# A nanobody against a Caulobacter response regulator

How does a binder hold a surface made largely of alanines, leucines and prolines, with charged residues around its edge? Small nonpolar side chains reward a close fit, while many of the available hydrogen-bond partners are backbone atoms. That is the problem at this site on a two-component system response regulator from Caulobacter vibrioides. The structures and binding effects described here are all predicted by computation, not measured.

Target: MPPAVIAVIDDDALVRAAIASLIRSYDYQTIVFASAAEFLATPPEAVSCIVSDLQMPELTGLDLARALHAADGPPLILMTAHSTPSARQDAADAGVRAVLEKPLDPEVLVAVIRDAITDRA

Starting nanobody: EVQLQESGGGLVQAGGSLRLSCAASGSISRINLMGWYRQAPGKQREVVAVINADGIPMYVDSVKGRFTISRDNAKNTVYLQMNSLKPEDTAVYYCNVLYVSGTLKSEWGKGTLVTVSS

In silico complex, binder last:
């Protein structure tokens, strides 16, 4: 069985690379996107989970969640430097699986990814 | 297979208006996301606006307040009302749809040219 593929979306190239490298160190494959619009325009085959930054230019991570809401698609995890109760509620209403605060704890990120993939099956 | 047909492009003076439409046909029961992208000469294709199946629109900042996206789910058709057009809006506008057919898939229209003259 090939490893699960995790999509990583972040407009900051260094953060994007760091998150992808972290996820790969736990034996996942990654595919990276610099924007939500890029992901939506060319969705990859067989993505098991999406990890996206919340605050991005053009379309935000919340916009992405709303765009994908009610779709039978992969679970979405958002990352943010600061979460607020209203942002967490908006994310929940849009079907976001989890909202994680930066700086990310690697074990927490991987545990949330693993749970999201398992619950989807 | 889903097929897309855009219409409504053309030549307009700055400050003018155009309305684009895009009809989706083929074997699909529901389209999750419909939207418009554009590509100006020598530039990369960029998102303009998208609208989900619940009718929630999302816009890039450069078009907010000037463009309005809407959809008619019964006709599988998306519309883009473009007001207060600027020369910078000159581009080929492409319709895109996102749907699930086993996996998440997208299809693109052939594009319709919008030219805004100063």
């Amino acid at each position: 069985m090939p490893p699960a593929v995790i999509a990583v979306i972040d407009d900051d190239a260094l953060v994007r690379a760091a998150i992808a490298s972290l996820i790969r160190s736990y034996d996942y494959q990654t595919i990276v996107f610099a924007s939500a619009a890029e992901f939506l325009a060319t969705p990859p085959e067989a993505v098991s989970c999406i990890v996206s930054d919340l605050q991005m230019p053009e379309l935000t991570g919340l916009d992405l969640a709303r765009a994908l809401h009610a779709a039978d698609g992969p679970p979405l995890i958002l990352m943010t430097a600061h979460s607020t109760p209203s942002a967490r509620q908006d994310a929940a209403d849009a079907g976001v699986r989890a909202v994680l605060e930066k700086p990310l704890d690697p074990e927490v990120l991987v545990a949330v990814i693993r749970d999201a993939i398992t619950d989807r099956a | 297979e889903v097929q897309l047909q855009e219409s409504g492009g053309g030549l307009v003076q700055a400050g003018g208006s155009l309305r684009l439409s895009c009809a989706a046909s083929g074997s699909i029961s529901r389209i999750n996301l419909m939207g418009w992208y554009r590509q100006a000469p020598g530039k990369q294709r960029e998102v303009v606006a998208v609208i989900n199946a619940d009718g929630i629109p999302m816009y890039v900042d450069s078009v907010k307040g000037r463009f309005t996206i809407s959809r008619d789910n019964a006709k599988n058709t998306v519309y883009l009302q473009m007001n207060s057009l600027k020369p910078e809006d000159t581009a080929v506008y492409y319709c895109n749809v996102l749907y699930v057919s086993g996996t998440l898939k997208s299809e693109w229209g052939k594009g319709t040219l919008v030219t805004v003259s100063s």

Residues are numbered sequentially along each chain, not by an antibody scheme. Mutations are always in the binder, and each mutant is compared with the parent, the best design up to that point.

## The Leu40 and Pro43 patch and its rim

Binding after L33M, N96S and K105N is predicted to be much weaker. In the parent, Leu33 of CDR1 rests against the target's Leu40 and Ala67, while the two CDR3 residues only graze the target. The mutant yields no reliable pose, so the cause stays open.

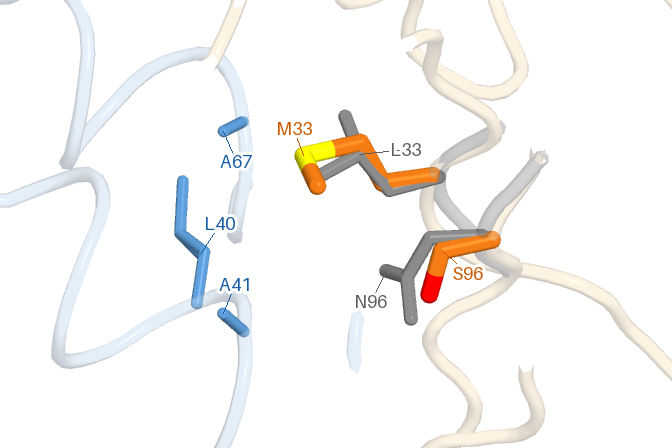
L33M and N96S laid onto the earlier pose near target Leu40, Ala41 and Ala67, with old side chains gray, new ones orange and target residues blue. These views use one predicted model apiece and draw its polar contacts as dashes; the text goes by what most predictions agree on, which may be fewer bonds.

With A53S, Y99S and S101G, predicted binding improves. None of the old residues holds a steady contact, nor do the new serines, but the backbone of Gly101 hydrogen-bonds to target Arg120. Binder Arg30 gains a salt bridge with target Asp72, and Leu104 reaches target Pro74, though two other contacts lapse. Glycine may let CDR3 settle differently. All three mutations carry forward.

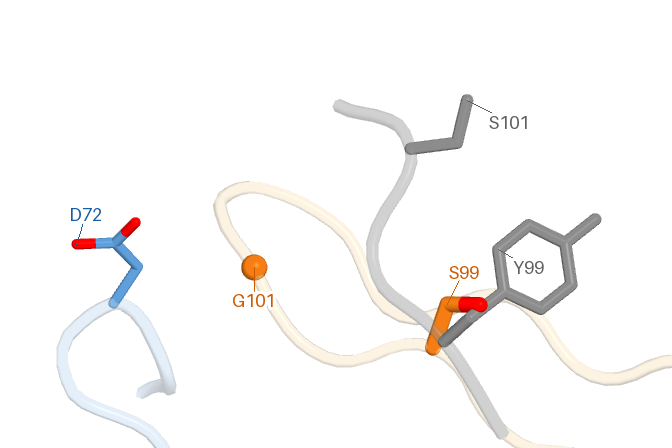
S101G and Y99S near target Asp72, with the old binder laid onto the new pose.

The binder is next altered by L33T, L104N and S106F, and its modelled grip loosens greatly. Thr33 trades nonpolar packing for a hydrogen bond to the backbone of target Ala67. Leu104 covers the target's Phe39, Pro43 and Pro74 and pairs backbones with Glu45; Asn104 keeps only Pro74. Phe106 takes over the other contacts in a shifted pose, apparently without making up for the two leucines.

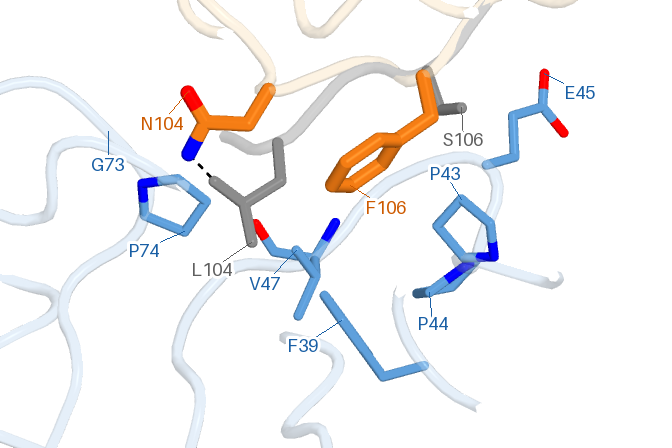
L104N and S106F near target Phe39, Pro43, Glu45 and Pro74, with the old binder laid onto the new pose.

Grafting N32L, G102E and L104K onto the parent sharply weakens its predicted hold. Binder positions 32 and 102 go from marginal contact to nothing steady. Lys104 merely brushes target Gly73 and Pro74, giving up the leucine's packing and backbone bond, which suggests that a charge suits this nonpolar patch poorly.

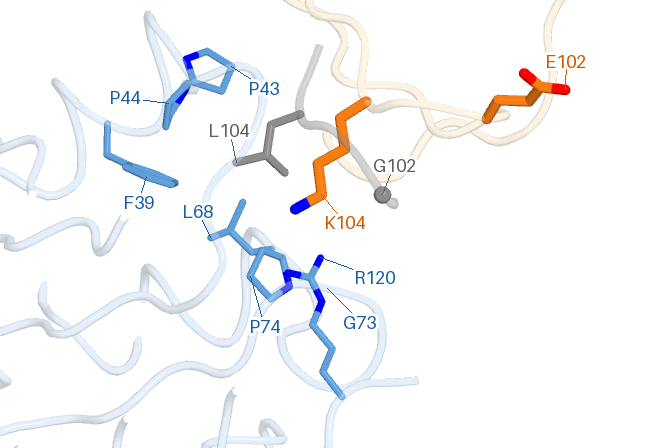
L104K and G102E near target Phe39, Pro43, Pro74 and Arg120.

Set the L33H, Y59W and S106F mutant against the parent, and the computed advantage lies heavily with the parent. The mutations remove Leu33 and the Ser106 hydroxyl, a likely donor to the backbone of target Ala41; binder Tyr59 hardly meets the target. No dependable pose emerges to separate their effects.

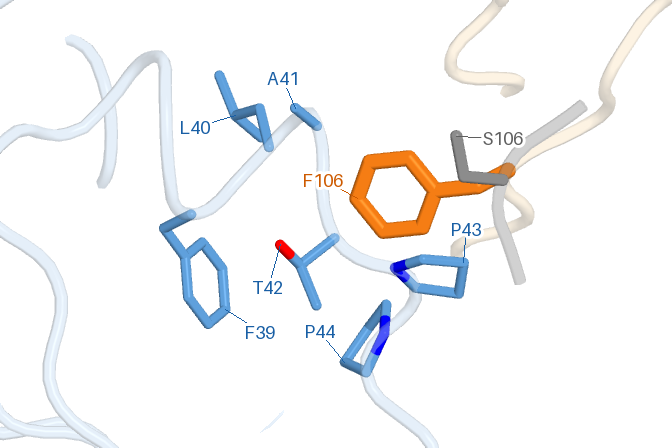
S106F near target Leu40, Ala41 and Pro43.

## The loop from Ala71 to Pro74 and its neighbors

Versus the parent, the I31K, V100W and S106E mutant is predicted to be the stronger binder. Where Val100 only skims the surface, Trp100 lies against the target's Leu68, Ala71, Gly73 and Pro74 and forms a backbone hydrogen bond with Ala71. Its broad ring plausibly spans what valine cannot reach. Lys31, replacing an isoleucine with no steady contact, packs on target Ala71 and Asp72 and takes over the Asp72 salt bridge from Arg30. Glu106 stays on target Pro43 but loses the bond to Ala41. The pose shifts, and the three mutations share the credit and enter the new parent.

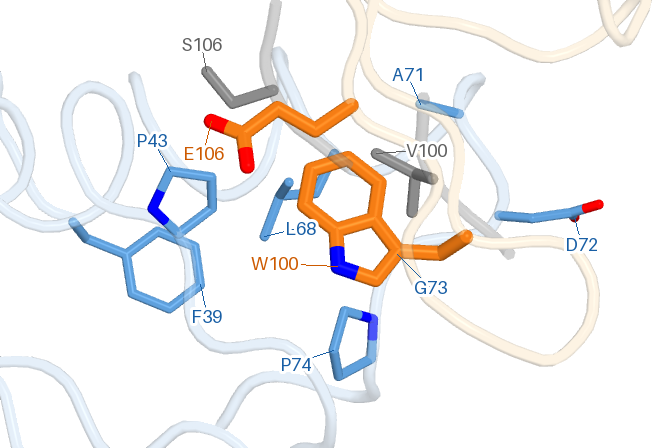
V100W and S106E near target Pro43, Leu68, Ala71 and Pro74.

Binding after D54L, L98F and S99P is expected to be far weaker. In the parent, Asp54 sits on target Ala70 and Leu98 on target Pro43. Proline could distort CDR3 just before Trp100, but without a credible pose this is conjecture.

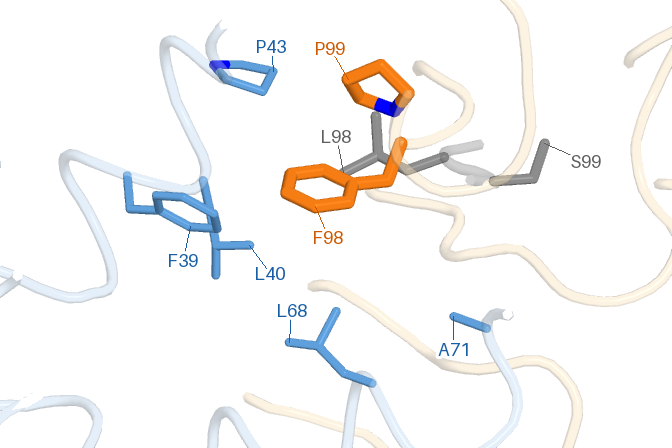
L98F and S99P near target Leu40, Pro43 and Ala71.

For L33F, S53T and L104V, predicted binding worsens severely. All three replace residues in contact: Leu33 with target Ala67, Ser53 with the backbone of target Ala70, and Leu104 with target Pro43 and Glu45. The mutant finds no convincing pose. Both leucine replacements are nonpolar, hinting that shape matters too.

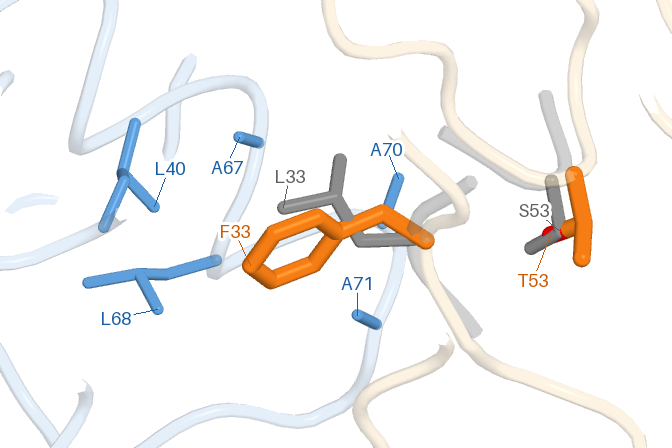
L33F and S53T near target Leu40, Ala67 and Ala70.

When V50R, G101R and L104F alter the binder, its computed grip slackens drastically. One arginine replaces a valine lying against target Leu40, an awkward place for a charge, and the other replaces a flexible glycine. Leu104 goes too, and no trustworthy pose shows which matters most.

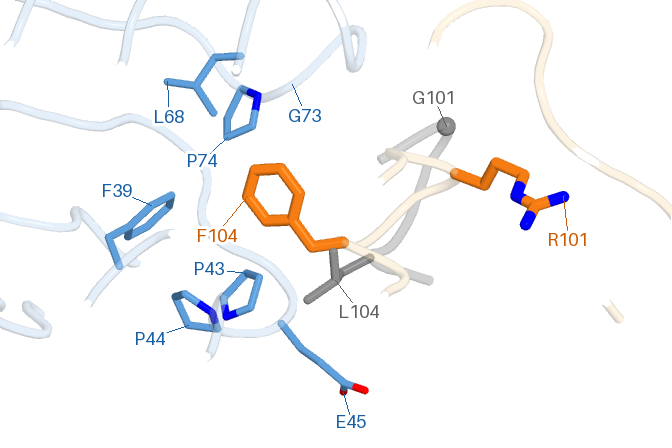
L104F and G101R near target Pro43, Glu45 and Pro74.

## The helix from Asp63 to Leu68 and the flanking loops

Grafting N52Y and I56P into CDR2 loosens the predicted grip. Asn52 hydrogen-bonds to the backbone of target Arg66; Tyr52 packs along Arg66, Ala67 and Ala70 but lacks that bond. Binder Ser53 and Asp54 also lose target Ala70, so added bulk seems a poor exchange for these contacts. Position 56 has no steady contact either way.

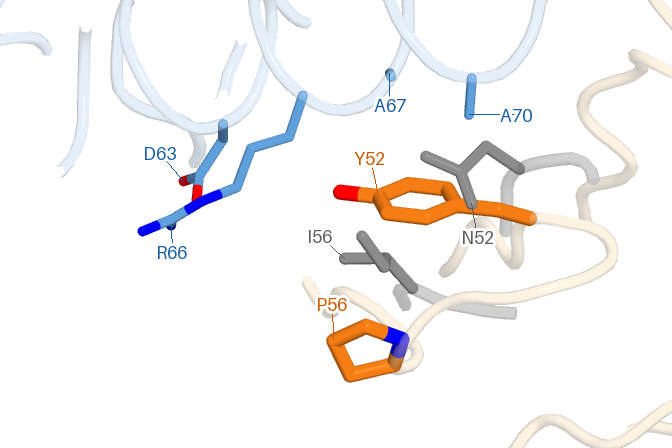
N52Y and I56P near target Arg66, Ala67 and Ala70.

Between the L33M and L98F mutant and the parent, the prediction strongly favors the parent. Met33 adds target Leu40 to its Ala67 contact, and Phe98 stays on target Pro43. Meanwhile binder Tyr37 and Val50 lose their packing on Leu40, perhaps displaced, although Trp100 gains contacts. These exchanges do not readily explain so large a drop.

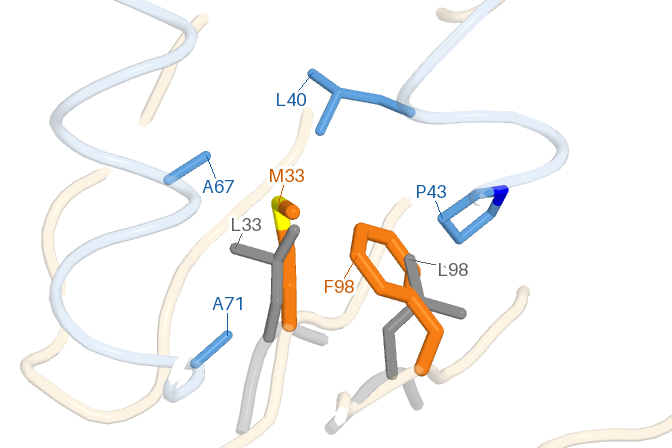
L33M and L98F near target Leu40, Pro43 and Ala67.

Versus the parent, the K31I, M58L and L98K mutant is probably the weaker binder. Ile31 forfeits the lysine's packing and its salt bridge with target Asp72. Leu58 keeps target Asp63 and Ala67 but swaps Arg66 for Leu59. Lys98 remains on target Pro43 and adds a hydrogen bond to the Leu40 backbone. Losing Lys31 is a plausible cost, though it is not isolated.

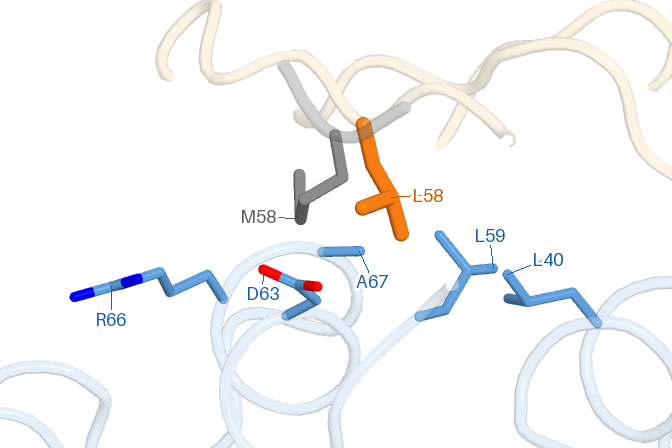
M58L near target Leu59, Asp63, Arg66 and Ala67.

Binding after N32S, W100R and L104I is modelled as much weaker, with no reliable pose. Binder Asn32 contributes little contact, so the likelier causes are the loss of the tryptophan ring from the target's Leu68 and Pro74 and the reshaping of Leu104 beside target Pro43.

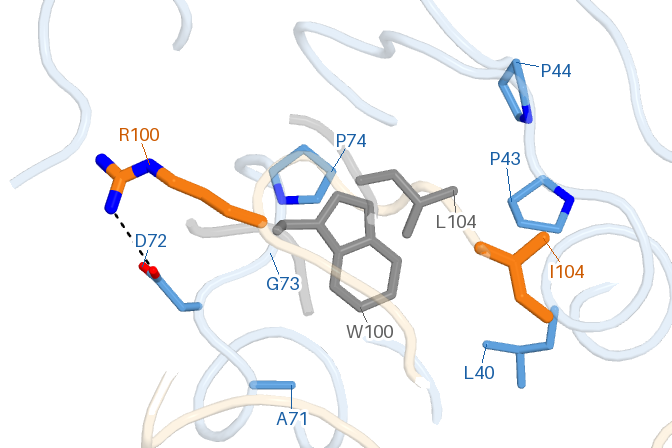
W100R and L104I near target Pro43, Ala71 and Pro74.

With M58V and L98K, computed binding improves. Lys98 again hydrogen-bonds to the backbone of target Leu40, and it packs on both Leu40 and Pro43: lysine offers a nonpolar stem with a donor at its tip. Val58 touches only target Asp63, giving up the methionine's contacts with Arg66 and Ala67. Since L98K also appears in a weaker mutant, any benefit depends on its company, which here includes Lys31 and the smaller residue at 58. Both mutations carry forward.

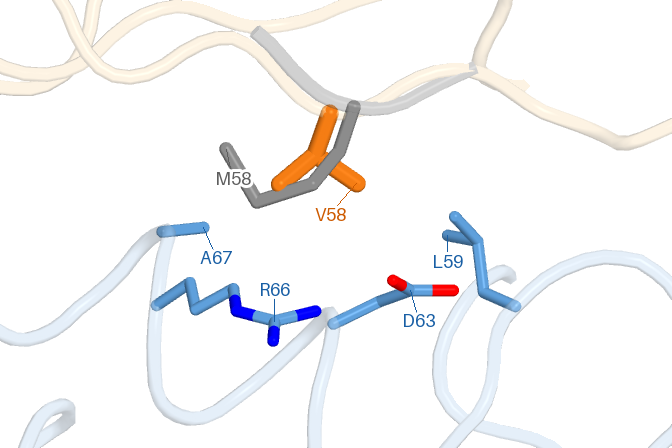
M58V near target Asp63, Arg66 and Ala67.

The binder is then altered by L33G, V58S and L104F, and its predicted hold becomes far looser. Gly33 has no side chain to lay on target Ala67. Phe104 still covers target Pro43 and Glu45 but loses the backbone bond to Glu45. A new hydrogen bond from Ser58 to target Asp63 apparently cannot compensate.

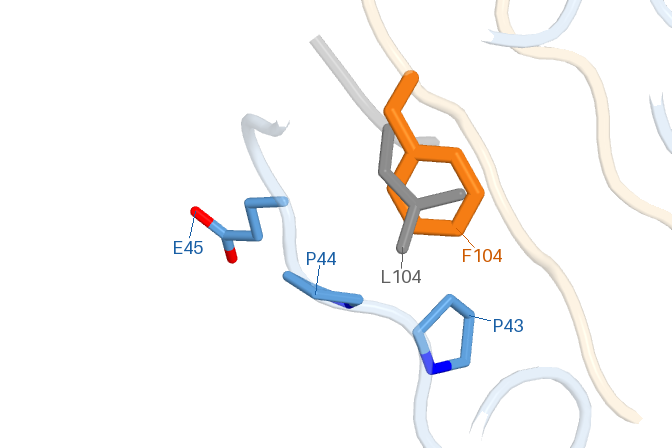
L104F near target Pro43, Pro44 and Glu45.

Grafting V58A and T103Y onto the parent leaves its modelled grip about unchanged. Ala58 meets target Asp63 as valine does, and Tyr103, like threonine, only grazes target Glu45. Neither position seems to depend on these differences in size. The parent is retained.

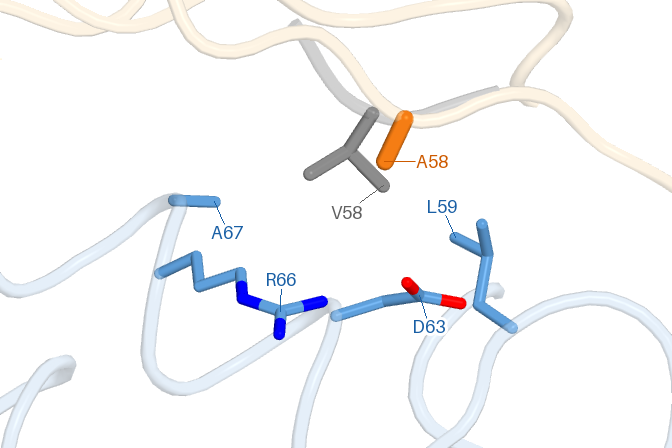
V58A near target Asp63, Arg66 and Ala67.

For K31V, W100N and T103Y against the parent, the predicted advantage goes to the parent by a wide margin. No dependable pose is found. Tyr103 is tolerated in the preceding mutant, which points to the removal of Lys31 and Trp100, both of which lie against the target's Ala71 to Pro74 loop.

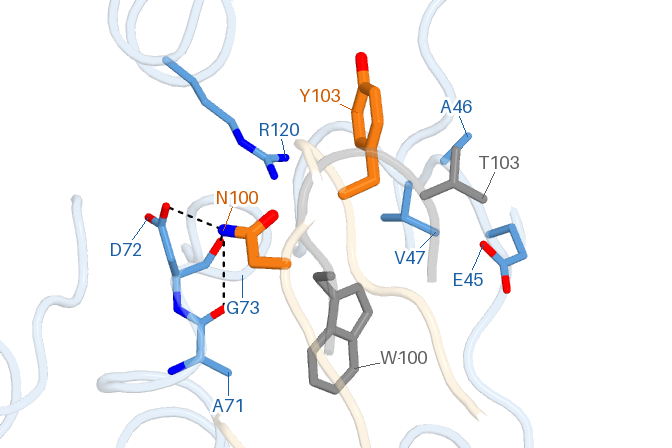
W100N and T103Y near target Glu45, Ala71 and Asp72.

## What the target asks of a binder

The best design carries I31K, A53S, M58V, L98K, Y99S, V100W, S101G and S106E. It is predicted to bind far better than the start, with a confidently modelled interface.

Final nanobody: EVQLQESGGGLVQAGGSLRLSCAASGSISRKNLMGWYRQAPGKQREVVAVINSDGIPVYVDSVKGRFTISRDNAKNTVYLQMNSLKPEDTAVYYCNVKSWGGTLKEEWGKGTLVTVSS

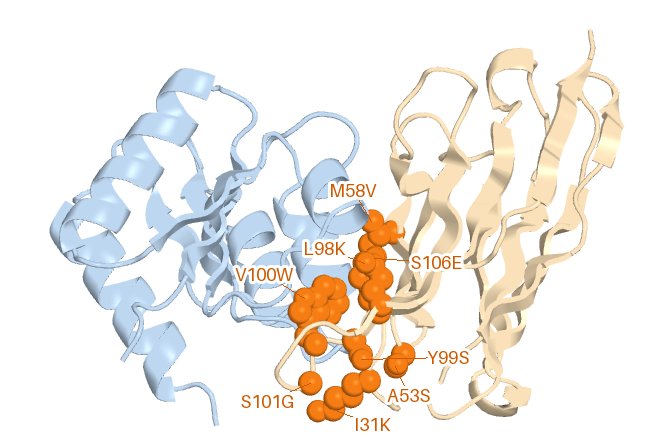
The final complex, with the target pale blue, the binder pale orange and side chains that differ from the start as orange spheres.

The predictions favor nonpolar packing combined with hydrogen bonds to the target's backbone. In CDR3, that means a broad aromatic, Trp100, over target Leu68, Ala71, Gly73 and Pro74; Leu104 on target Pro43 and Glu45; and Lys98 reaching the Leu40 backbone. In CDR1, they favor Leu33 on target Ala67 and Lys31 beside target Asp72, although the final model shows packing there without the salt bridge.

Compact Asn52 in CDR2 and framework Tyr37 bond to the backbones of target Arg66 and Leu40, respectively, while binder Val60, Asp61 and Ser62 meet target Glu58. Valine or alanine serves at binder position 58, and position 103 appears permissive.

The predictions argue most against replacing Leu33, Trp100 or Leu104, even with other nonpolar residues in the case of the leucines. Every mutant that does so fares far worse, though always with other mutations present. They also discourage swapping Lys31 for a nonpolar residue, or trading the Asn52 hydrogen bond for bulk.